The starting design is a nanobody, a small single-domain antibody fragment, posed against the competence protein ComK from Staphylococcus, which switches on the genes for DNA uptake. All structures and outcomes described here were computed, and none was measured at the bench.

The target, possibly one domain of the full protein, reads: MKVFLESRHLSLTLQTKQAKHLLKIRKLVPIFINSDITLFPIKPQRSPIQYYINAIPITGLKSKGTQTIIYFENATYITVNAPYLFIHKKWQESLTLSHHST

The starting nanobody reads: QVKLQESGGGLVQPGESLTLSCAVSVRLSPFNTLGWYRQAPGKQREMVASIDNSGKTDYLDSVKGRFTVSRDNTKNTVKLQMNSLKPEDTAIYYCNALQKGPYYIPFYWGQGTQVTVSS

Predicted complex (target, then binder):
Amino acid sequence: MKVFLESRHLSLTLQTKQAKHLLKIRKLVPIFINSDITLFPIKPQRSPIQYYINAIPITGLKSKGTQTIIYFENATYITVNAPYLFIHKKWQESLTLSHHST
Amino acid sequence: QVKLQESGGGLVQPGESLTLSCAVSVRLSPFNTLGWYRQAPGKQREMVASIDNSGKTDYLDSVKGRFTVSRDNTKNTVKLQMNSLKPEDTAIYYCNALQKGPYYIPFYWGQGTQVTVSS
């Protein structure tokens, strides 16, 4: 993520510090980029894949056992190895950050 | 699905060279950034080198001029040439791939390969 943000001339340290203060959280902190993009991290256990999810185009969530289905615009979706309540919390944190930052 | 496998690690003397290779199970063209991270015992994982789609490279300051990252789109491999190795370069080295999508960004990681530079 740091390299990705630096390629866009953004500071991960600054973005993270501001979001931690606003959201009162210490880890897995959402990242504001612009009005169309606010990313939240998920770190599935025992997975070689880490995802950053754009909260802005999310249209809904569905629980699937221990997994969550994340729906986006245009009938696009992804299934992630994370509990529904965790994803819902990260989605709401990201919307709060986006609203505050725009 | 997407799998990254590192190889080429080992034990070397100070001043020696190693070449790390990362085999990617798919074509490289979808990935915006490919690179190498390392983690020494008791330390956080840090970026060592990256290469983007345009061939632009970036390096950790302490390895600049000694390490070279490259990609081979024909063989679906990413390489790290490590020259003038120092004991401080001792770590597990991880291959990393980032694919930008419109709604989410998957970051793919390899299992790592150990590099040990004797003191």

Numbering simply counts along each chain as shown, so it does not follow the usual antibody schemes. In the starting model the binder leaned on ComK almost entirely through its third loop, CDR3. Binder residues Tyr103, Ile105 and Phe107 each paired backbone to backbone with a target strand, at Asn54, Tyr52 and Gln50 respectively, and framework residue Trp109 did the same at Pro48. Between and beside these pairings, side chains filled the surface: Tyr103 lay against the target's Pro57, Phe72, Glu73 and Thr76; Tyr104 against Tyr51, Ile53, Phe72 and Ile78; Ile105 against Phe4; Pro106 against Tyr51; Phe107 against Met1, Gln50 and Tyr52; and Tyr108 against Ile49. Two spots looked less comfortable. Binder Asp58 sat near target Glu6, and binder Lys100 near target Arg8, each a pairing of like charges. Every mutant below was built on the current lead, meaning the best design so far, which at first was this one.

The first mutant carried asparagine in place of Tyr104. On the target, this was a probable impairment, and a large one, so the starting design remained the current lead. Tyr104 had covered the target's Tyr51, Ile53, Phe72 and Ile78, but the model could not settle on a placement for the mutant. A likely reason is that asparagine, small and polar, could not replace an aromatic ring on such a greasy patch.

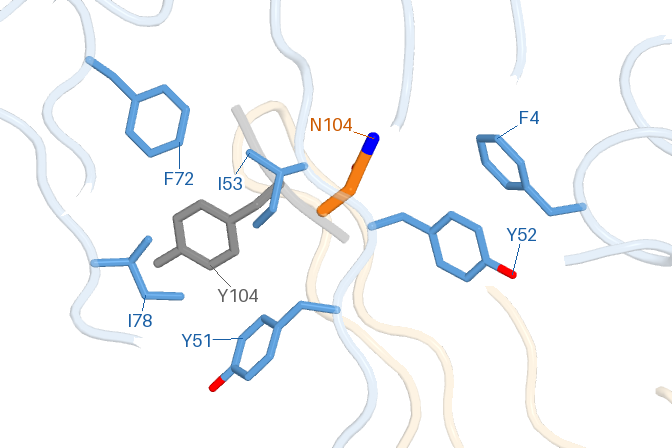
Asparagine in place of Tyr104, with the old side chain in gray, the new one in orange and target residues including Tyr51, Ile53, Phe72 and Ile78 in blue. These views use one predicted model apiece and draw its polar contacts as dashes; only those that persist from model to model count as bonds in the text.

The second mutant paired glutamate in place of Thr33, in CDR1, with aspartate in place of Tyr103. Its interaction with the target was predicted to be greatly weakened, and the lead did not change. Thr33 had made no steady contact, whereas Tyr103 had rested on Pro57, Phe72, Glu73 and Thr76. No trustworthy pose emerged for the pair. The loss of the ring at 103 is the likelier culprit, though this mutant alone could not separate the two substitutions.

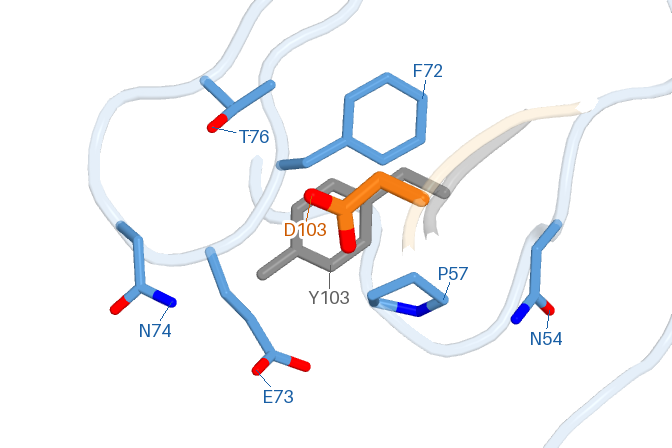
Aspartate in place of Tyr103, shown near target residues Asn54, Pro57, Phe72 and Glu73.

Next came glycine in place of Ile105. This mutant was predicted to lose a great deal of affinity, and the starting design stayed in front. Ile105 had placed its side chain against target Phe4 while its backbone paired with Tyr52. Glycine has no side chain to offer Phe4, and it also makes a loop more flexible; either could explain why the model found no dependable arrangement.

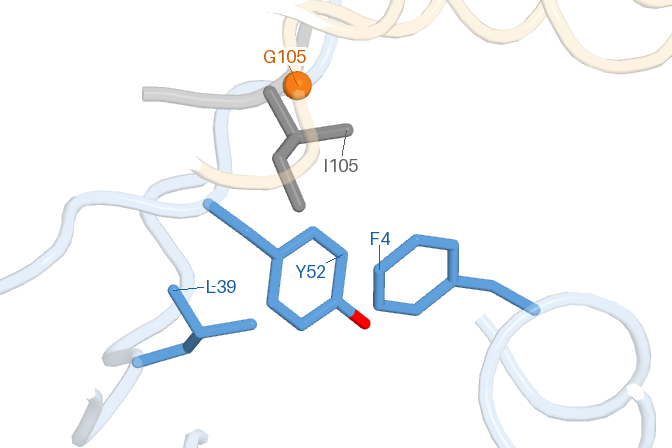
Glycine in place of Ile105, shown near target residues Phe4, Leu39 and Tyr52.

The fourth mutant combined phenylalanine in place of Tyr103 with alanine in place of Ile105. It was predicted to grip the target far less tightly, and the lead held. Phenylalanine keeps the ring of Tyr103 and loses only its hydroxyl, while alanine gives up most of the bulk that had met Phe4. That makes alanine the stronger suspect, but the pose was again unreliable and the two changes were not tested apart.

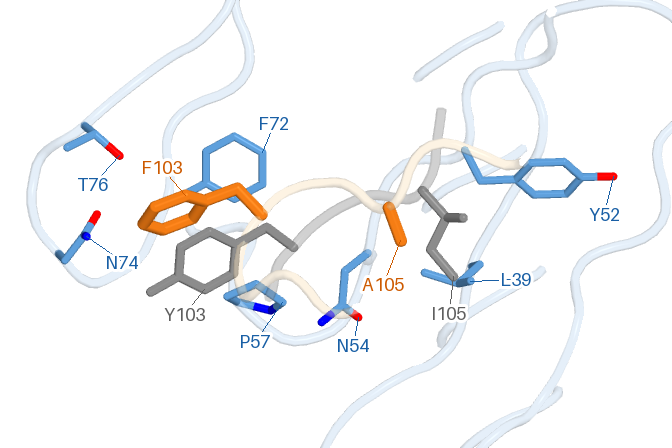
Phenylalanine in place of Tyr103 and alanine in place of Ile105, shown near target residues Tyr52, Asn54, Pro57 and Phe72.

The fifth mutant had a single substitution, alanine in place of Pro106. For binding to the target, it was predicted to be beneficial, and this mutant became the current lead. Alanine still touched Tyr51, as proline had. Elsewhere, Tyr104 no longer reached Phe72, Phe107 no longer lay against Gln50, and Asp58 moved out of range of the like-charged Glu6. Apart from that last relief, the contacts do not account for the gain.

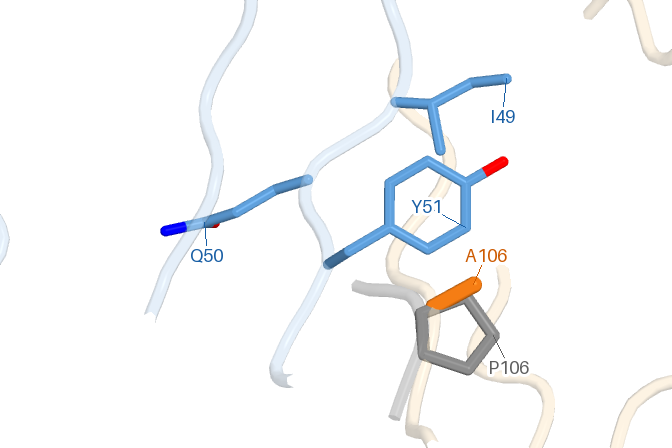
Alanine in place of Pro106, shown near target residues Ile49, Gln50 and Tyr51.

Consider next arginine in place of Tyr103 together with threonine in place of Ile105, a pair expected to worsen binding severely. The alanine mutant remained the lead. In it, Tyr103 had also hydrogen-bonded to target Asn74, besides its packing and its backbone pairing with Asn54. Arginine might have been drawn to the nearby acid Glu73, yet no credible pose resulted. Perhaps opposite charge could not make up for the lost ring, although the smaller, more polar threonine may share the blame.

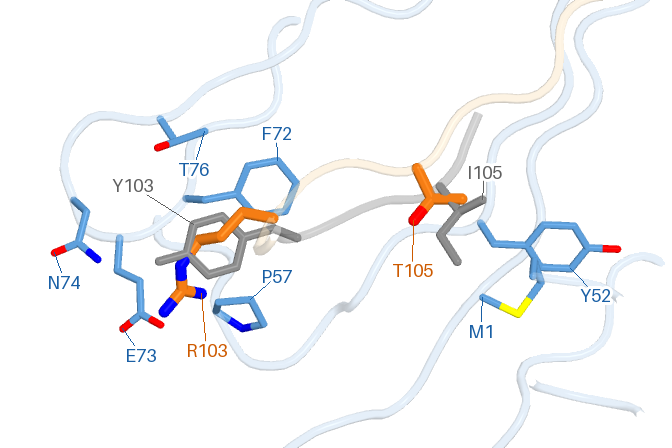
Arginine in place of Tyr103 and threonine in place of Ile105, shown near target residues Tyr52, Pro57, Phe72 and Glu73.

The seventh mutant put phenylalanine in place of Tyr103 and tryptophan in place of Tyr104. On the target, this was a probable improvement, and the mutant took over as the current lead. Phe103 kept the backbone pairing with Asn54 and the packing on Pro57, Phe72 and Glu73, but gave up the hydrogen bond to Asn74, which it now merely packed against. Trp104 covered Ile53, Phe72 and Ile78, trading Tyr51 for Phe72. Both positions stayed aromatic, which suits these neighbors; the credit belongs to the pair.

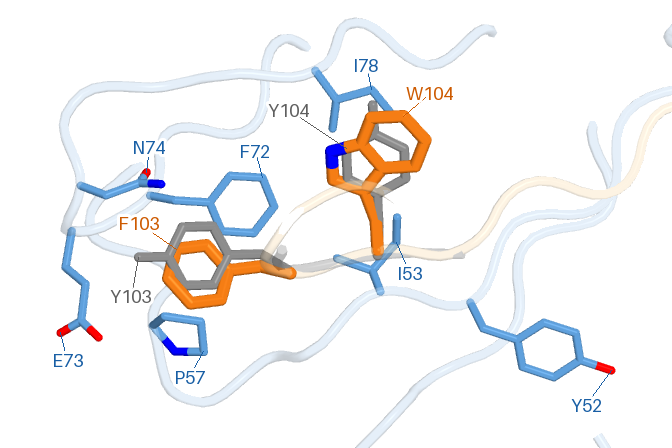
Phenylalanine in place of Tyr103 and tryptophan in place of Tyr104, shown near target residues Ile53, Pro57, Phe72 and Ile78.

Position 106 was then revisited, with valine in place of Ala106. In this mutant the interaction with the target was predicted to be strengthened, and it became the new lead. Valine met the same residue, Tyr51, and its larger hydrophobic side chain may simply have covered it better. Small gains also appeared elsewhere: Gln44 hydrogen-bonded to target Lys2, Phe107 reached Met1, and Trp109 packed on Pro48.

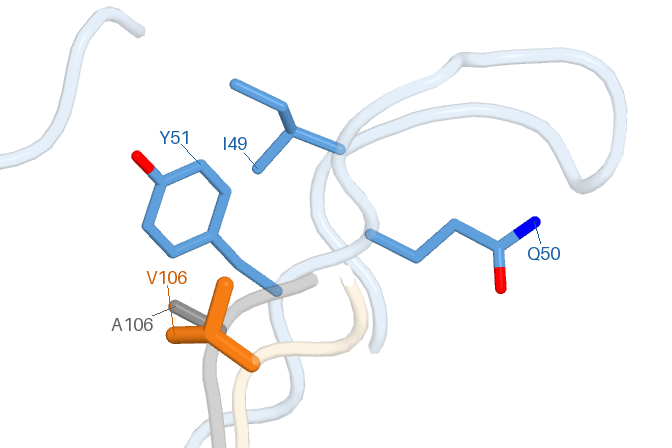
Valine in place of Ala106, shown near target residues Ile49, Gln50 and Tyr51.

The ninth mutant carried lysine in place of Phe103 and glutamine in place of Ile105. It was predicted to lose much of its affinity, leaving the lead unchanged. Phe103 had packed on Pro57, Phe72, Glu73 and Asn74, and Ile105 on Phe4. Both replacements swapped a hydrophobic side chain for a polar or charged one, a plausible reason that no firm pose survived, though the shares cannot be divided.

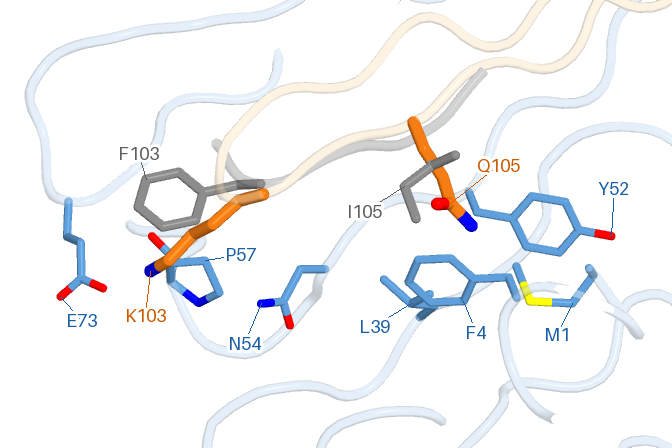
Lysine in place of Phe103 and glutamine in place of Ile105, shown near target residues Phe4, Tyr52, Pro57 and Glu73.

Two leucines came next, one in place of Gly101 and one in place of Phe107. This form of the binder was predicted to grip the target more tightly, and it became the current lead. Position 101 made no steady contact before or after. Leu107 kept the backbone pairing with Gln50 and the packing on Tyr52 but let go of Met1. Meanwhile, Asp58 drifted back near Glu6 and Gln44 lost its bond to Lys2. The contacts do not explain the gain, and it cannot be assigned to either leucine.

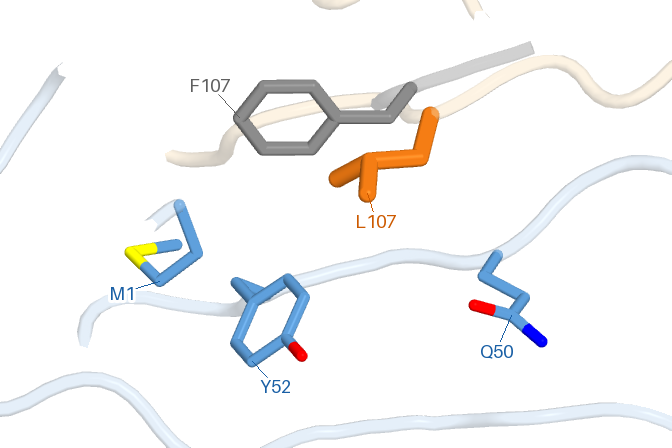
Leucine in place of Phe107, shown near target residues Met1, Gln50 and Tyr52.

The eleventh mutant had leucine in place of Ser50, in CDR2, and arginine in place of Ile105. For binding to the target, the pair was predicted to be very harmful, and the lead stood. Ser50 had only grazed Val3, while Ile105 had packed on both Met1 and Phe4. A charged arginine is a poor match for that hydrophobic pair, which probably mattered more than the change at 50, but the model offered no reliable pose to confirm it.

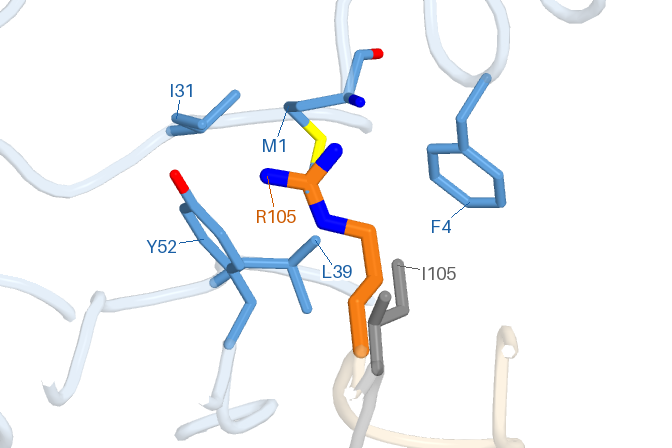
Arginine in place of Ile105, shown near target residues Met1, Phe4, Leu39 and Tyr52.

Consider leucine in place of Phe103 with glycine in place of Leu107, which was expected to worsen binding badly. The lead was retained. Phe103 had packed on Pro57, Phe72 and Asn74, and Leu107 on Tyr52, each with its backbone pairing. Leucine at least remained hydrophobic, whereas glycine removed a side chain entirely. Without a confident placement, the damage could not be divided between them.

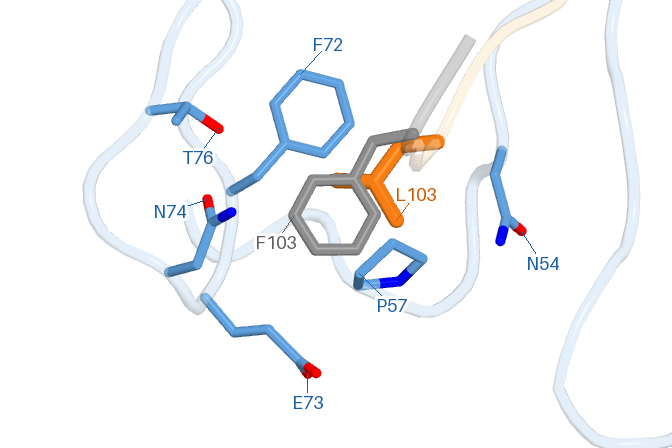
Leucine in place of Phe103, shown near target residues Asn54, Pro57, Phe72 and Asn74.

The thirteenth mutant introduced two tryptophans, in place of Thr33 and Ile105. On the target, this was a probable wash, so the lead was kept. Trp33 picked up Phe4, just as Trp105 gave it up for Leu39 while holding on to Met1 and the backbone pairing with Tyr52. Binder Tyr37 gained Val3, and both like-charge approaches, Asp58 to Glu6 and Lys100 to Arg8, disappeared. Contacts were mostly exchanged, which may be why little changed overall.

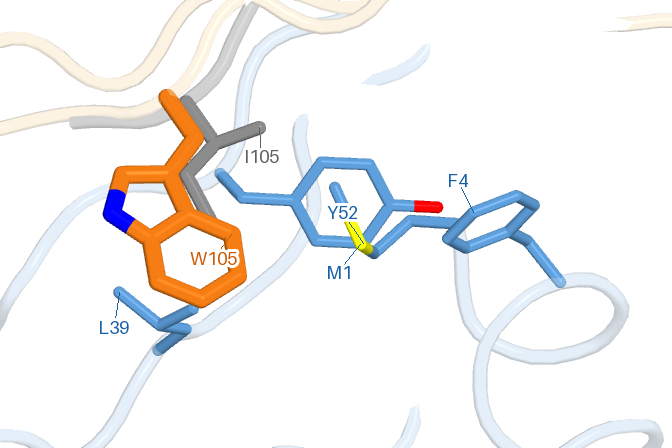
Tryptophan in place of Ile105, shown near target residues Met1, Phe4, Leu39 and Tyr52.

Phenylalanine in place of Ile105 was then tried with valine in place of Leu107. In this mutant the interaction with the target was predicted to be preserved, neither better nor worse, and the lead did not move. Phe105 kept Met1, Phe4 and the pairing with Tyr52, and added Leu39. Val107 held the same contacts as leucine, to Gln50 and Tyr52. One hydrophobic side chain had replaced another at both sites, in keeping with the even result.

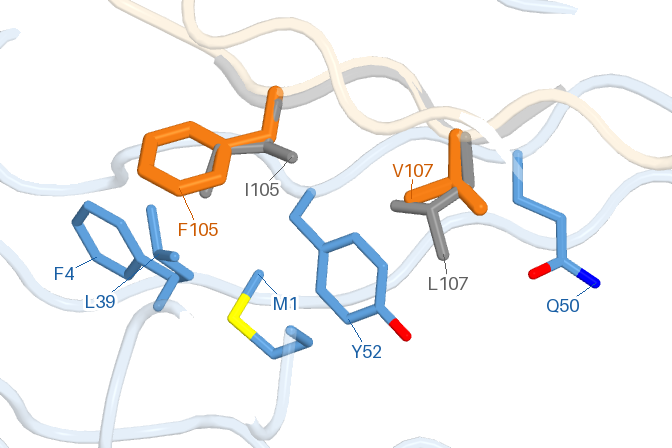
Phenylalanine in place of Ile105 and valine in place of Leu107, shown near target residues Met1, Phe4, Leu39 and Tyr52.

The fifteenth mutant tested leucine in place of Phe103 by itself. It was predicted to lose affinity, clearly though not drastically, and the lead remained. Leucine preserved the backbone pairing with Asn54 and the packing on Pro57 and Phe72, exchanging Asn74 for Thr76. With so much retained, the missing aromatic ring is the likeliest cause.

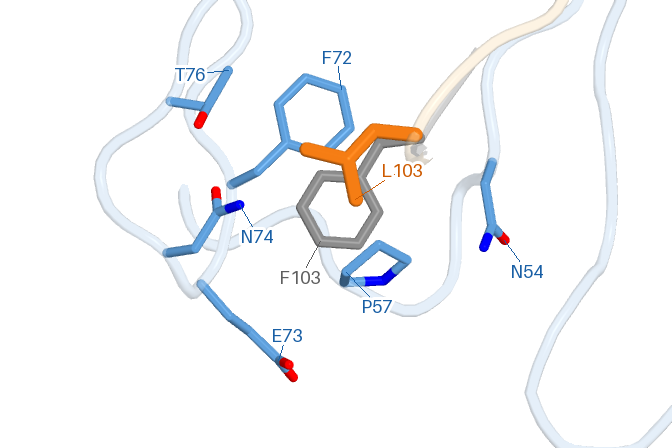
Leucine in place of Phe103, shown near target residues Pro57, Phe72, Asn74 and Thr76.

Glutamate in place of Thr33 was likewise tested alone. This mutant was predicted to grip the target just as tightly as the lead, which was therefore kept. Thr33 had only brushed Val3, and Glu33 packed on it more fully, but this edge contact appeared to carry little weight. The result also shifts suspicion for the second mutant's failure further toward aspartate at 103, with the caution that the surrounding loop had since changed.

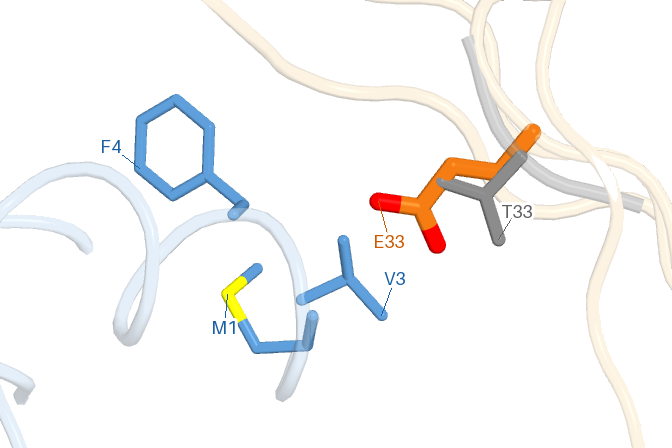
Glutamate in place of Thr33, shown near target residues Met1, Val3 and Phe4.

The seventeenth mutant combined isoleucine in place of Phe103 with alanine in place of Val106. For binding to the target, the combination was predicted to be severely harmful, and the lead survived. Phe103 had covered Pro57, Phe72 and Asn74, and Val106 had covered Tyr51. Alanine at 106 had been modelled well in an earlier lead, so losing the ring at 103 may have counted for more, but no usable pose was available to settle it.

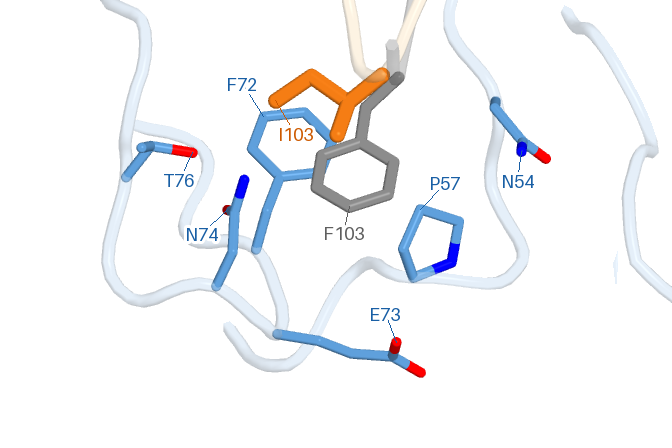
Isoleucine in place of Phe103, shown near target residues Asn54, Pro57, Phe72 and Asn74.

Finally, consider valine in place of Ile105 with aspartate in place of Tyr108, which was expected to worsen binding greatly. The lead was unchanged. Valine is only slightly smaller than isoleucine, while aspartate put a charge where Tyr108 had packed on Ile49. The aspartate therefore seems the more probable cause, though the model gave no dependable pose and neither change was tried alone.

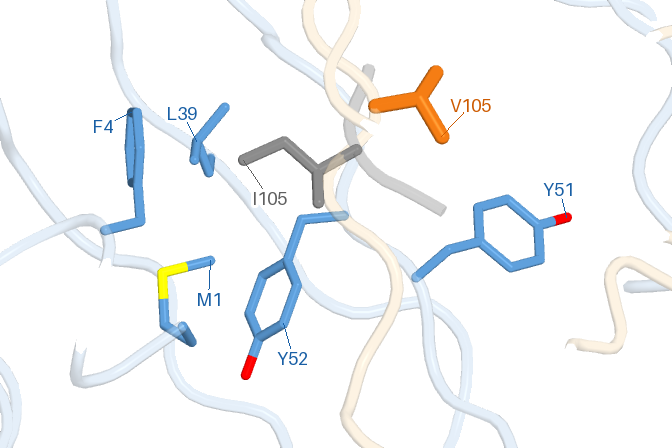
Valine in place of Ile105, shown near target residues Met1, Phe4, Leu39 and Tyr52.

The best design overall was thus the mutant that introduced leucines at 101 and 107, on top of phenylalanine at 103, tryptophan at 104 and valine at 106. It was predicted to bind far better than the starting nanobody, with a confidently modelled interface.

The final design reads: QVKLQESGGGLVQPGESLTLSCAVSVRLSPFNTLGWYRQAPGKQREMVASIDNSGKTDYLDSVKGRFTVSRDNTKNTVKLQMNSLKPEDTAIYYCNALQKLPFWIVLYWGQGTQVTVSS

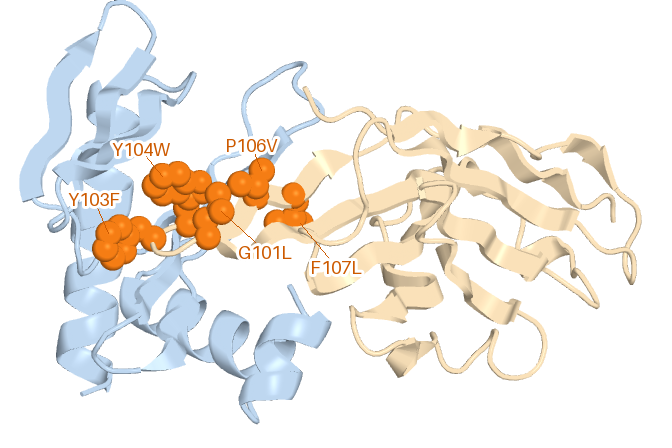
The whole final complex, with ComK in pale blue, the nanobody in pale orange and the side chains that differ from the start as orange spheres.

Taken together, the predictions favor a binder that lays CDR3 along the target's strand from Pro48 to Asn54, pairing backbone to backbone while hydrophobic side chains cover the surface around it. Position 103 wants an aromatic side chain against Pro57 and Phe72: tyrosine and phenylalanine both served, leucine alone was worse, and the charged replacements appeared only in failed mutants. Position 104 also favors a large aromatic, tyrosine or tryptophan, over Ile53 and Ile78; asparagine alone was very costly. Position 105 needs hydrophobic bulk near Met1 and Phe4. Isoleucine served well, and phenylalanine and tryptophan held even in paired mutants, whereas glycine alone failed badly; alanine, threonine, glutamine, arginine and valine also failed, but always with a partner change. At 106, against Tyr51, alanine improved on proline and valine on alanine. At 107, leucine or valine appears sufficient, while glycine is doubtful. Tyr108 is best left against Ile49, since aspartate there featured in a failure. Position 33, at the edge, tolerated glutamate and matters less. Above all, the predictions advise against placing small, polar or charged side chains at the center of this loop, even where an oppositely charged target residue lies close by.